# Mutations in a minibinder against an Hpt domain-containing protein

Target, an Hpt domain-containing protein from Pseudomonadota: MIDLARLGELREEVGSDDLVEAVELFCNEVEETLARIRSEDAGVTIEDFHFLKGSALNIGLSDVGRLCQEAEHEVRDGSLGGLAIQEIEKAFSDSRMALVTELARLNVTGR

Starting binder: HIEERAEKVLEEIGEKLAEYGPIGKQILKLLEKLAEYFIRKAEKLKSKEEQEEIAERMEKLLKKIAKRMIENLEEQ

Here is the predicted structure of the unmutated complex.
């Protein structure tokens, strides 16, 4: 799910001509963080989920933000499931596809 | 000069982000990439007024994003 109100705020803050690039910068940082988490045997930290959540919410990725917050609580409780990162990656992939559609709509209708 | 303004605002934000350790450095890296984007955009402009507009937008955006990410760090 995409928080359209937040995406519209970001567009006004960044500038309509620059929104796509700003969103891509956030997406790239999220991808780099997820790739690092997958590759490290030491596991994920609460701080990783904080960064993922903050980055996702800045560009309106509400489902990703929610999953990151749930995973953060699970790490704190010692109950983080083995599929938590996979769920976040799936939600991010799905949300990124939805972002393409919503960014196109903002360029056409979001004045 | 937009590069100097970017360096100043990133330094101020970075000092606050240093309190958060490695995640603060990661946030700063993202903000630096965003600043670089605006610096390159401004370098293509010839008008001082247009360059000033981009610089002001960049400064406000960096501060707002940093504030949002810091607020998120403090939520539990």
């Amino acid at each position: 799910m995409i928080d359209l109100a937040r995406l519209g705020e970001l567009r006004e803050e960044v500038g309509s001509d620059d929104l796509v690039e700003a969103v891509e910068l956030f997406c790239n940082e999220v991808e780099e963080t997820l790739a690092r988490i997958r590759s490290e045997d030491a596991g994920v930290t609460i701080e990783d989920f904080h960064f993922l959540k903050g980055s996702a919410l800045n560009i309106g990725l509400s489902d990703v933000g929610r999953l990151c917050q749930e995973a953060e609580h699970e790490v704190r409780d010692g109950s983080l499931g083995g599929l938590a990162i996979q769920e976040i990656e799936k939600a991010f992939s799905d949300s990124r596809m939805a972002l393409v559609t919503e960014l196109a709509r903002l360029n056409v209708t979001g004045r | 000069h937009i590069e100097e303004r970017a360096e100043k605002v990133l330094e101020e934000i970075g000092e606050k982000l240093a309190e958060y350790g490695p995640i603060g450095k990661q946030i700063l890296k993202l903000l630096e990439k965003l600043a670089e984007y605006f610096i390159r955009k401004a370098e293509k402009l010839k008008s001082k007024e247009e360059q000033e507009e981009i610089a002001e937008r960049m400064e406000k955006l960096l501060k707002k994003i940093a504030k949002r990410m810091i607020e998120n760090l403090e939520e539990q």

All structures and changes in binding were computed rather than measured.

## I23T, Q26M, R57K and M69F

The I23T/Q26M/R57K/M69F variant showed better predicted binding than the starting design and became the baseline. Binder Phe69 kept methionine's contacts with target Phe51 and Gly54 and added Phe26 and Ser55, suggesting that a ring filled this surface better. Binder Thr23 hydrogen-bonded to the target's Glu47 backbone, and Lys57 formed a salt bridge with target Asp18. Binder Met26 traded a hydrogen bond to target Thr33 for contact with Glu47. The individual contributions could not be separated.

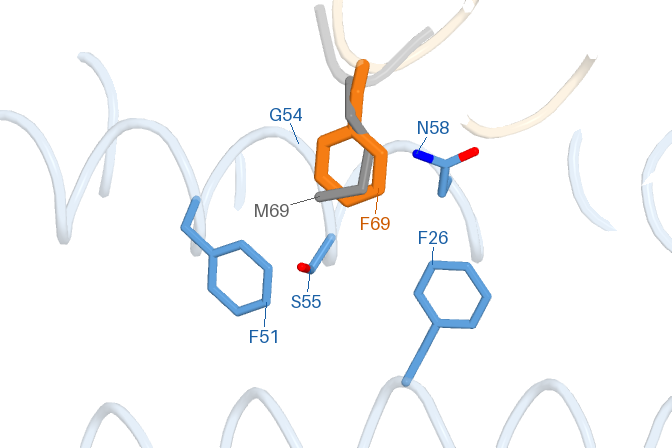
M69F (old side chain gray, new orange) beside target Phe26, Phe51, Gly54 and Ser55 (blue). Throughout, dashed lines are the polar contacts of just the one model drawn; the text follows the consensus of the predictions, so the two can differ.

## K64R and L73R

K64R and L73R made the binder bind worse in the prediction, and the baseline stood. Binder Arg64 and Arg73 kept their predecessors' packing against target Glu13 and His50 while adding salt bridges to Glu13 and Glu47, respectively. These contacts did not explain the decline.

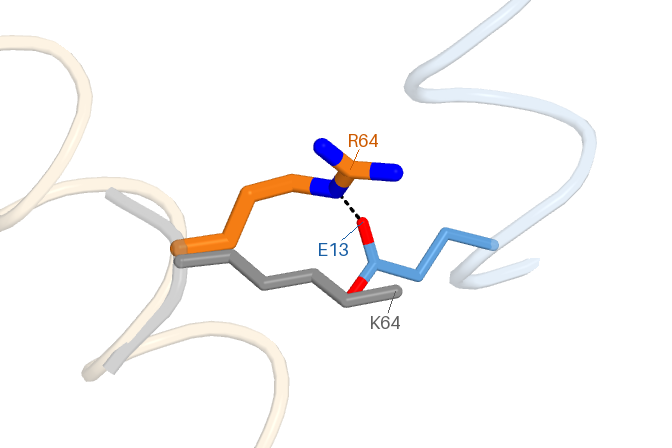
K64R beside target Glu13.

## L30P and K33S

When L30P and K33S were introduced, predicted binding was greatly weakened, and both were discarded. Binder Pro30 lost leucine's contact with target Phe51, and Ser33 lacked lysine's salt bridges to target Glu29 and Glu32. Proline, having no backbone amide hydrogen, may also have strained the binder's second helix.

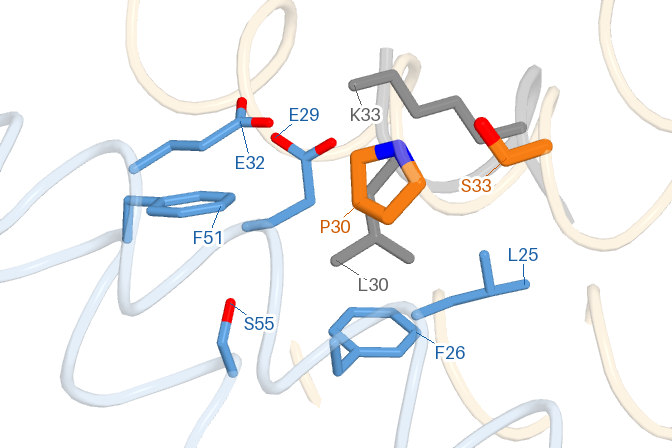
L30P and K33S beside target Phe26, Glu29, Glu32 and Phe51.

## P22H, K33G, Y37R and L61M

Under P22H, K33G, Y37R and L61M, predicted affinity went down, so the baseline was kept. Binder Gly33 gave up the salt bridges to target Glu29 and Glu32. Binder Arg37 paired with target Glu21 but lost tyrosine's hydrogen bond and packing with Asp18. Binder His22 and Met61 retained their predecessors' partners, making the losses at 33 and 37 the likelier causes.

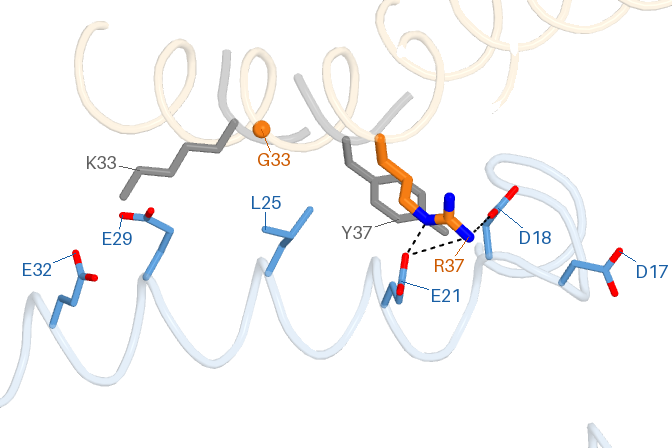
Y37R and K33G beside target Asp18, Glu21, Glu29 and Glu32.

## T23Y and N72I

The predicted effect of T23Y and N72I on binding was neutral, and neither was adopted. Binder Tyr23 exchanged the hydrogen bond to the target's Glu47 backbone for packing against Glu47 and Phe51. Binder Ile72 added target Lys53 and Gly54 to asparagine's contact with Leu57. The broader packing may have been offset by the lost polar interactions, including the salt bridge between binder Arg68 and target Glu9.

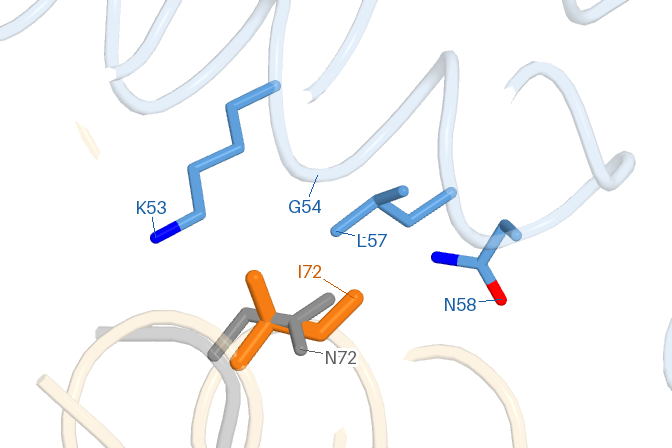
N72I beside target Lys53, Gly54 and Leu57.

## H1N, P22E, K29R and R68F

The binder was modified through H1N, P22E, K29R and R68F, and its predicted affinity rose, giving a new baseline. Binder Arg68 had paired with target Glu9 but lay close to the like-charged Arg6. Phe68 gave up that salt bridge, removed the repulsion and packed against target Arg6, Leu57 and Asn58, a plausible source of the gain. Binder Glu22 touched target Glu47 as proline had, while positions 1 and 29 remained without stable target contacts.

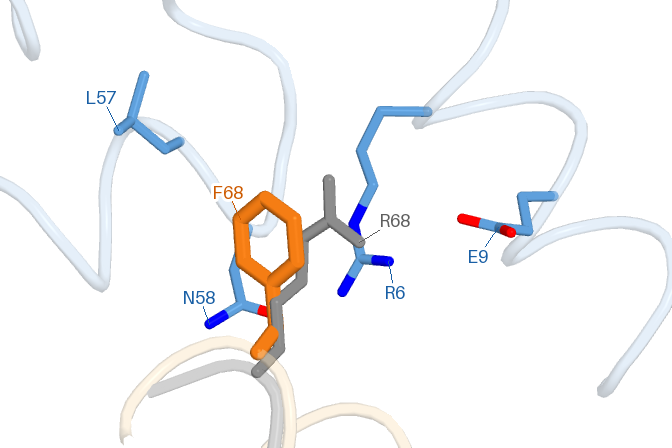
R68F beside target Arg6, Glu9, Leu57 and Asn58.

## K41Y, K60L, F68M and F69Y

The K41Y/K60L/F68M/F69Y variant showed much poorer predicted binding and was set aside. Binder Tyr41 lost the salt bridge to target Asp18, Leu60 no longer reached Glu13, and Met68 lost Leu57. Binder Tyr69 kept most of phenylalanine's packing and hydrogen-bonded to target Ser55, although burying its hydroxyl may have carried a cost.

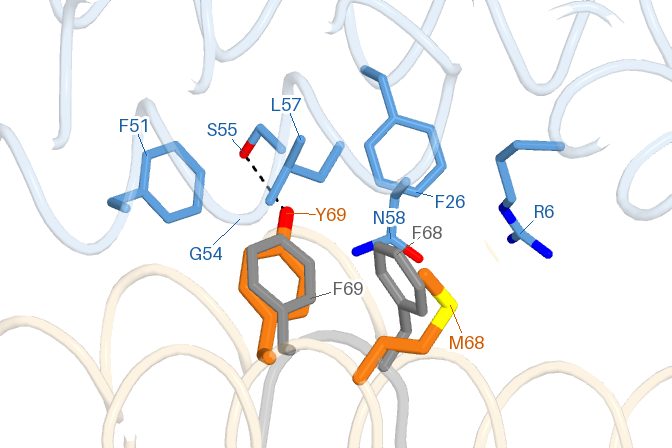
F69Y and F68M beside target Arg6, Phe26, Phe51, Ser55 and Leu57.

## N72W and E75D

With N72W and E75D, the binder was predicted to bind worse, and the baseline stood. Binder Trp72 lay against target His50, Lys53 and Gly54, whereas asparagine had only grazed this region, but binder Phe69 lost contact with target Phe51. Because binder position 75 had no lasting contact in either form, the bulky indole may have been responsible, perhaps by disturbing nearby packing.

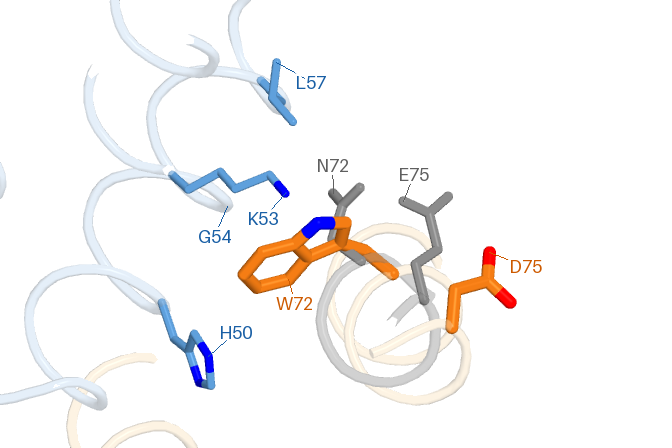
N72W and E75D with target His50, Lys53, Gly54 and Leu57.

## T23I, I65L, F68I and F69D

Introducing T23I, I65L, F68I and F69D weakened predicted binding sharply, and none was retained. Binder Asp69 hydrogen-bonded to target Asn58 but abandoned the ring's packing against Phe26, Phe51, Gly54 and Ser55. A short, charged side chain probably suited this largely nonpolar patch poorly. Binder Ile23 also lost the hydrogen bond to the target's Glu47 backbone, whereas Leu65 and Ile68 kept the existing partners.

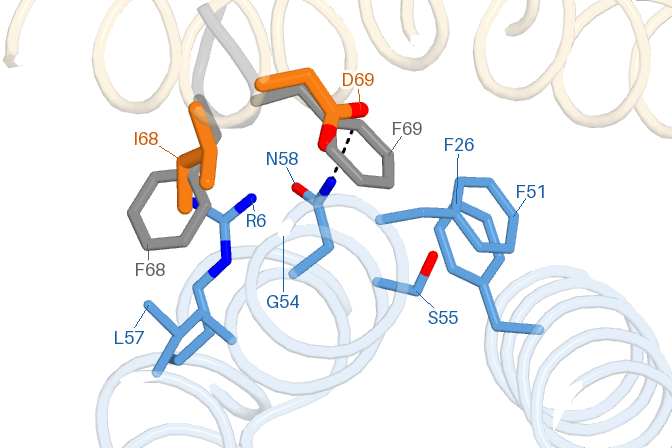
F69D and F68I beside target Arg6, Phe26, Phe51 and Asn58.

## E43K, L45K, K60R and K64I

Under E43K, L45K, K60R and K64I, predicted affinity held steady, leaving the baseline unchanged. Binder Ile64 lost lysine's salt bridge to target Glu9 and rested against Glu13, while binder Arg60 gained a salt bridge and a backbone hydrogen bond with that same Glu13. One charge pair may have compensated for the other. Binder positions 43 and 45 stayed clear of the target.

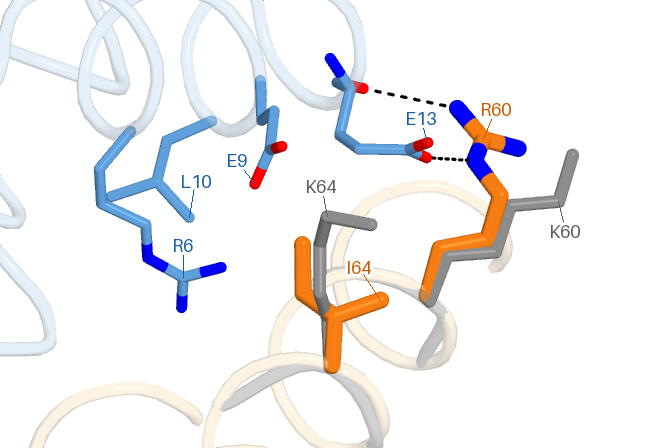
K64I and K60R beside target Glu9, Leu10 and Glu13.

## L34I and N72D

The predicted effect of L34I and N72D was positive, and this variant became the baseline. Binder Asp72 formed a salt bridge with target Lys53, which asparagine had scarcely touched. Binder Ile34 kept target Leu25 and exchanged Ala22 for Phe26, joining the packing around that ring. Elsewhere, binder Phe38 reached target Val14 and Lys64 paired with Glu13. Either mutation could have produced the gain.

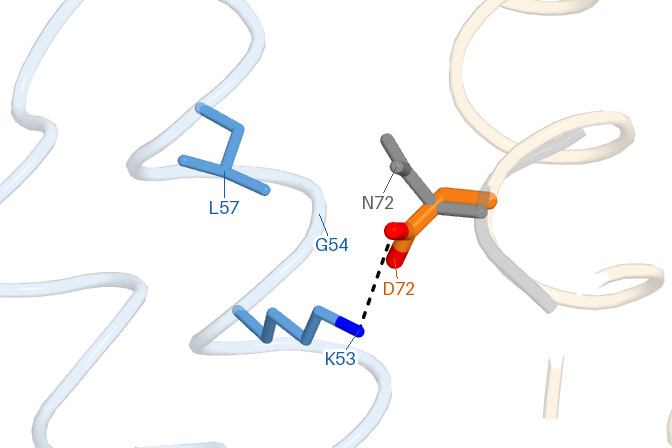
N72D beside target Lys53, Gly54 and Leu57.

## T23S, I27W, K33H and F38Q

After the binder was modified through T23S, I27W, K33H and F38Q, predicted affinity fell steeply, and the baseline was kept. The binder also adopted a different pose. Its Ser23 had no stable contact, Trp27 met target Gly54 and Asn58 instead of Phe51, and His33 hydrogen-bonded to Glu29 in place of lysine's salt bridges. Binder Gln38 left target Val14 and Asp18 for Glu21. The shift made individual effects hard to assign.

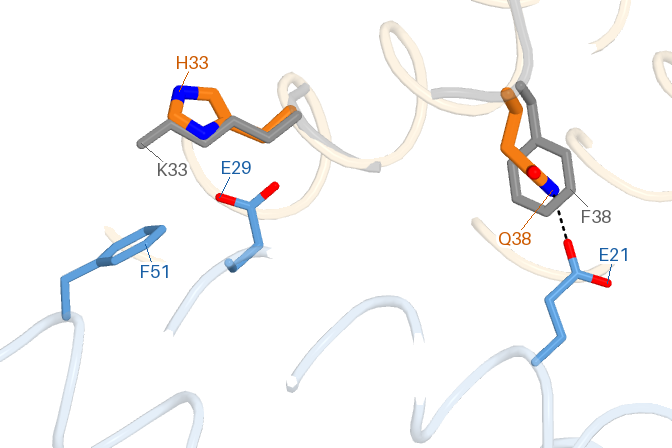
K33H and F38Q with target Glu21, Glu29 and Phe51, the old binder laid onto the new pose.

## Y20H, Y37F, K41N and F69L

The Y20H/Y37F/K41N/F69L variant showed far poorer predicted binding and was dropped. Binder Leu69 reached only target Gly54, suggesting that hydrophobicity without the ring's size and shape was insufficient. Binder Phe37 and Asn41 lost, respectively, the hydrogen bond and salt bridge to target Asp18. Binder His20 gave up only a glancing contact with target Glu47.

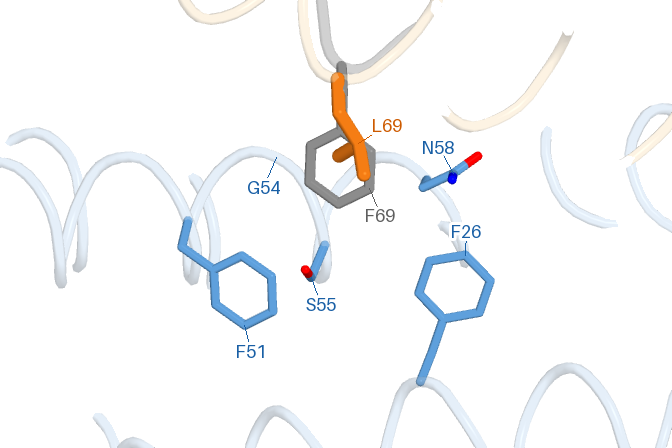
F69L beside target Phe26, Phe51, Gly54 and Ser55.

## E22S, F38K, F69S and Q76R

E22S, F38K, F69S and Q76R made the binder bind far worse in the prediction, and the baseline stood. No reliable binding arrangement emerged, so new contacts could not be assessed. Binder Phe38 had covered target Val14 and Asp18, and Phe69 the patch around Phe26 and Phe51. Replacing both rings with polar residues probably mattered more than the changes at the less engaged positions 22 and 76.

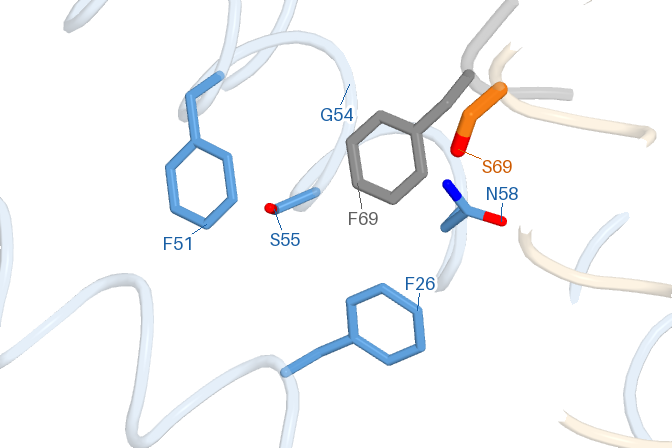
F69S with target Phe26, Phe51, Gly54 and Ser55.

## I27L, L30I, F38W and K60Q

When I27L, L30I, F38W and K60Q were introduced, predicted binding was greatly weakened, and all were discarded. Binder Leu27 still met target Phe51, Trp38 still covered Val14 and Asp18, and Gln60 lost only a faint contact with Glu13. Binder Ile30 lost target Leu25, and the Lys64 salt bridge to target Glu13 disappeared. These modest changes did not readily explain so large a decline.

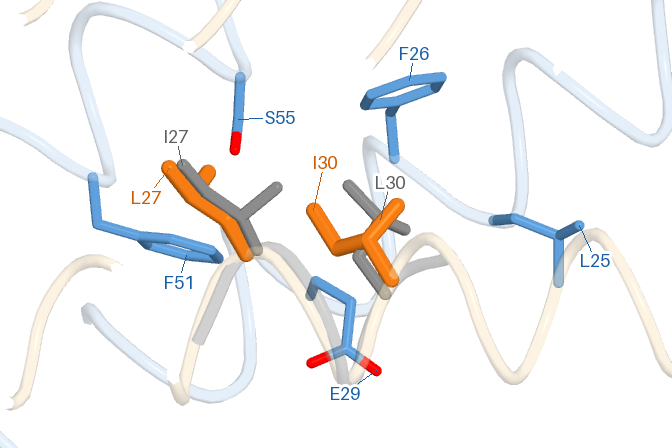
L30I and I27L beside target Leu25, Phe26, Glu29 and Phe51.

## I27L, Y37Q, K41A and K64S

Under I27L, Y37Q, K41A and K64S, predicted affinity went down sharply, so the baseline was kept. Binder Gln37 and Ala41 both lost target Asp18, and Leu27 only brushed Phe51. Binder Ser64 replaced the salt bridge to target Glu13 with hydrogen bonds to Arg6 and Glu13. Binder Phe69 also lost target Phe26 and Ser55, suggesting that the disturbance spread across the interface.

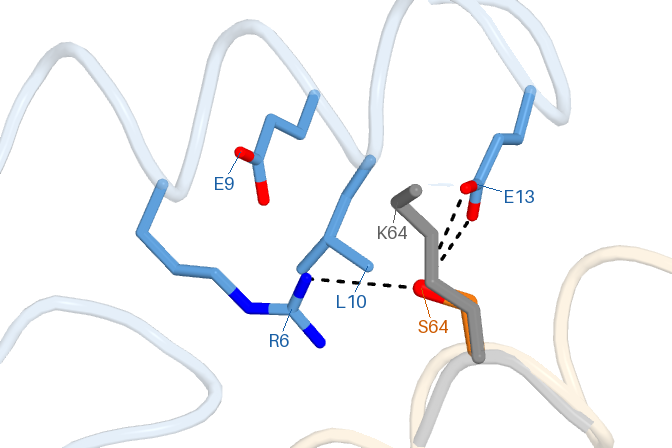
K64S beside target Arg6, Glu9 and Glu13.

## K64R, F68I, L73I and Q76M

The predicted effect of K64R, F68I, L73I and Q76M was negative, and none was adopted. Binder Arg64 paired with target Glu9 and Glu13 but approached the like-charged Arg6. Binder Ile68 lost target Leu57, and Ile73 hardly reached His50. The firmer packing of binder Met76 against target His50, Lys53 and Glu72 apparently did not compensate.

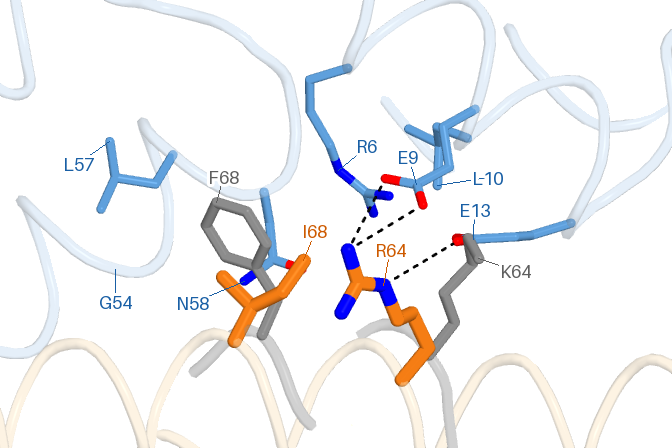
K64R and F68I beside target Arg6, Glu9, Glu13 and Leu57.

## Final design and what the target favored

The best design combined H1N, P22E, I23T, Q26M, K29R, L34I, R57K, R68F, M69F and N72D. It was predicted to bind far better than the starting design, with a confidently modelled interface.

Final binder: NIEERAEKVLEEIGEKLAEYGETGKMILRLLEKIAEYFIRKAEKLKSKEEQEEIAEKMEKLLKKIAKFFIEDLEEQ

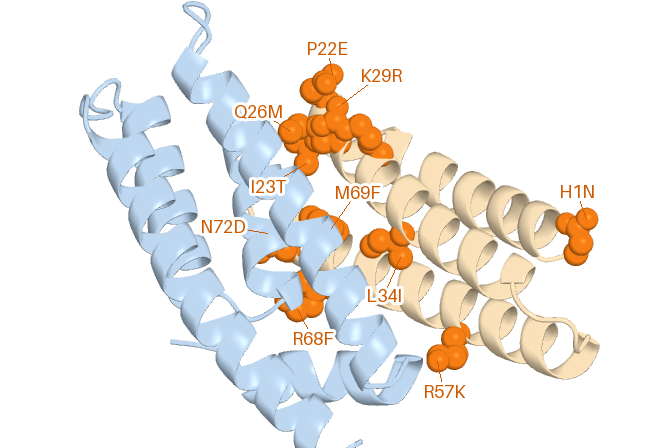
The final complex, with the target pale blue, the binder pale orange and side chains differing from the start as orange spheres.

The predictions favored a nonpolar center over target Leu25, Phe26 and Phe51, supplied by binder Met26, Ile27, Leu30, Ile34, Ile65 and Phe69. Every variant replacing Phe69 fared far worse, although each carried other mutations. Phenylalanine was also favored at binder position 68, against target Arg6, Leu57 and Asn58, and at 38, over Val14.

Around this center, the predictions favored complementary polar groups: binder Lys33 for target Glu29 and Glu32; Tyr37, Lys41 and Lys57 for Asp18; a basic residue at 64 or possibly 60 for Glu13; and Asp72 for Lys53. Binder Thr23 supplied a hydrogen bond to the target's Glu47 backbone, though a variant with tyrosine there fared about as well.

The predictions argued against proline at binder position 30, smaller or polar residues at 69, tryptophan at 72, arginine close to target Arg6, and giving up contacts with target Asp18. Additional salt bridges alone did not ensure better predicted binding.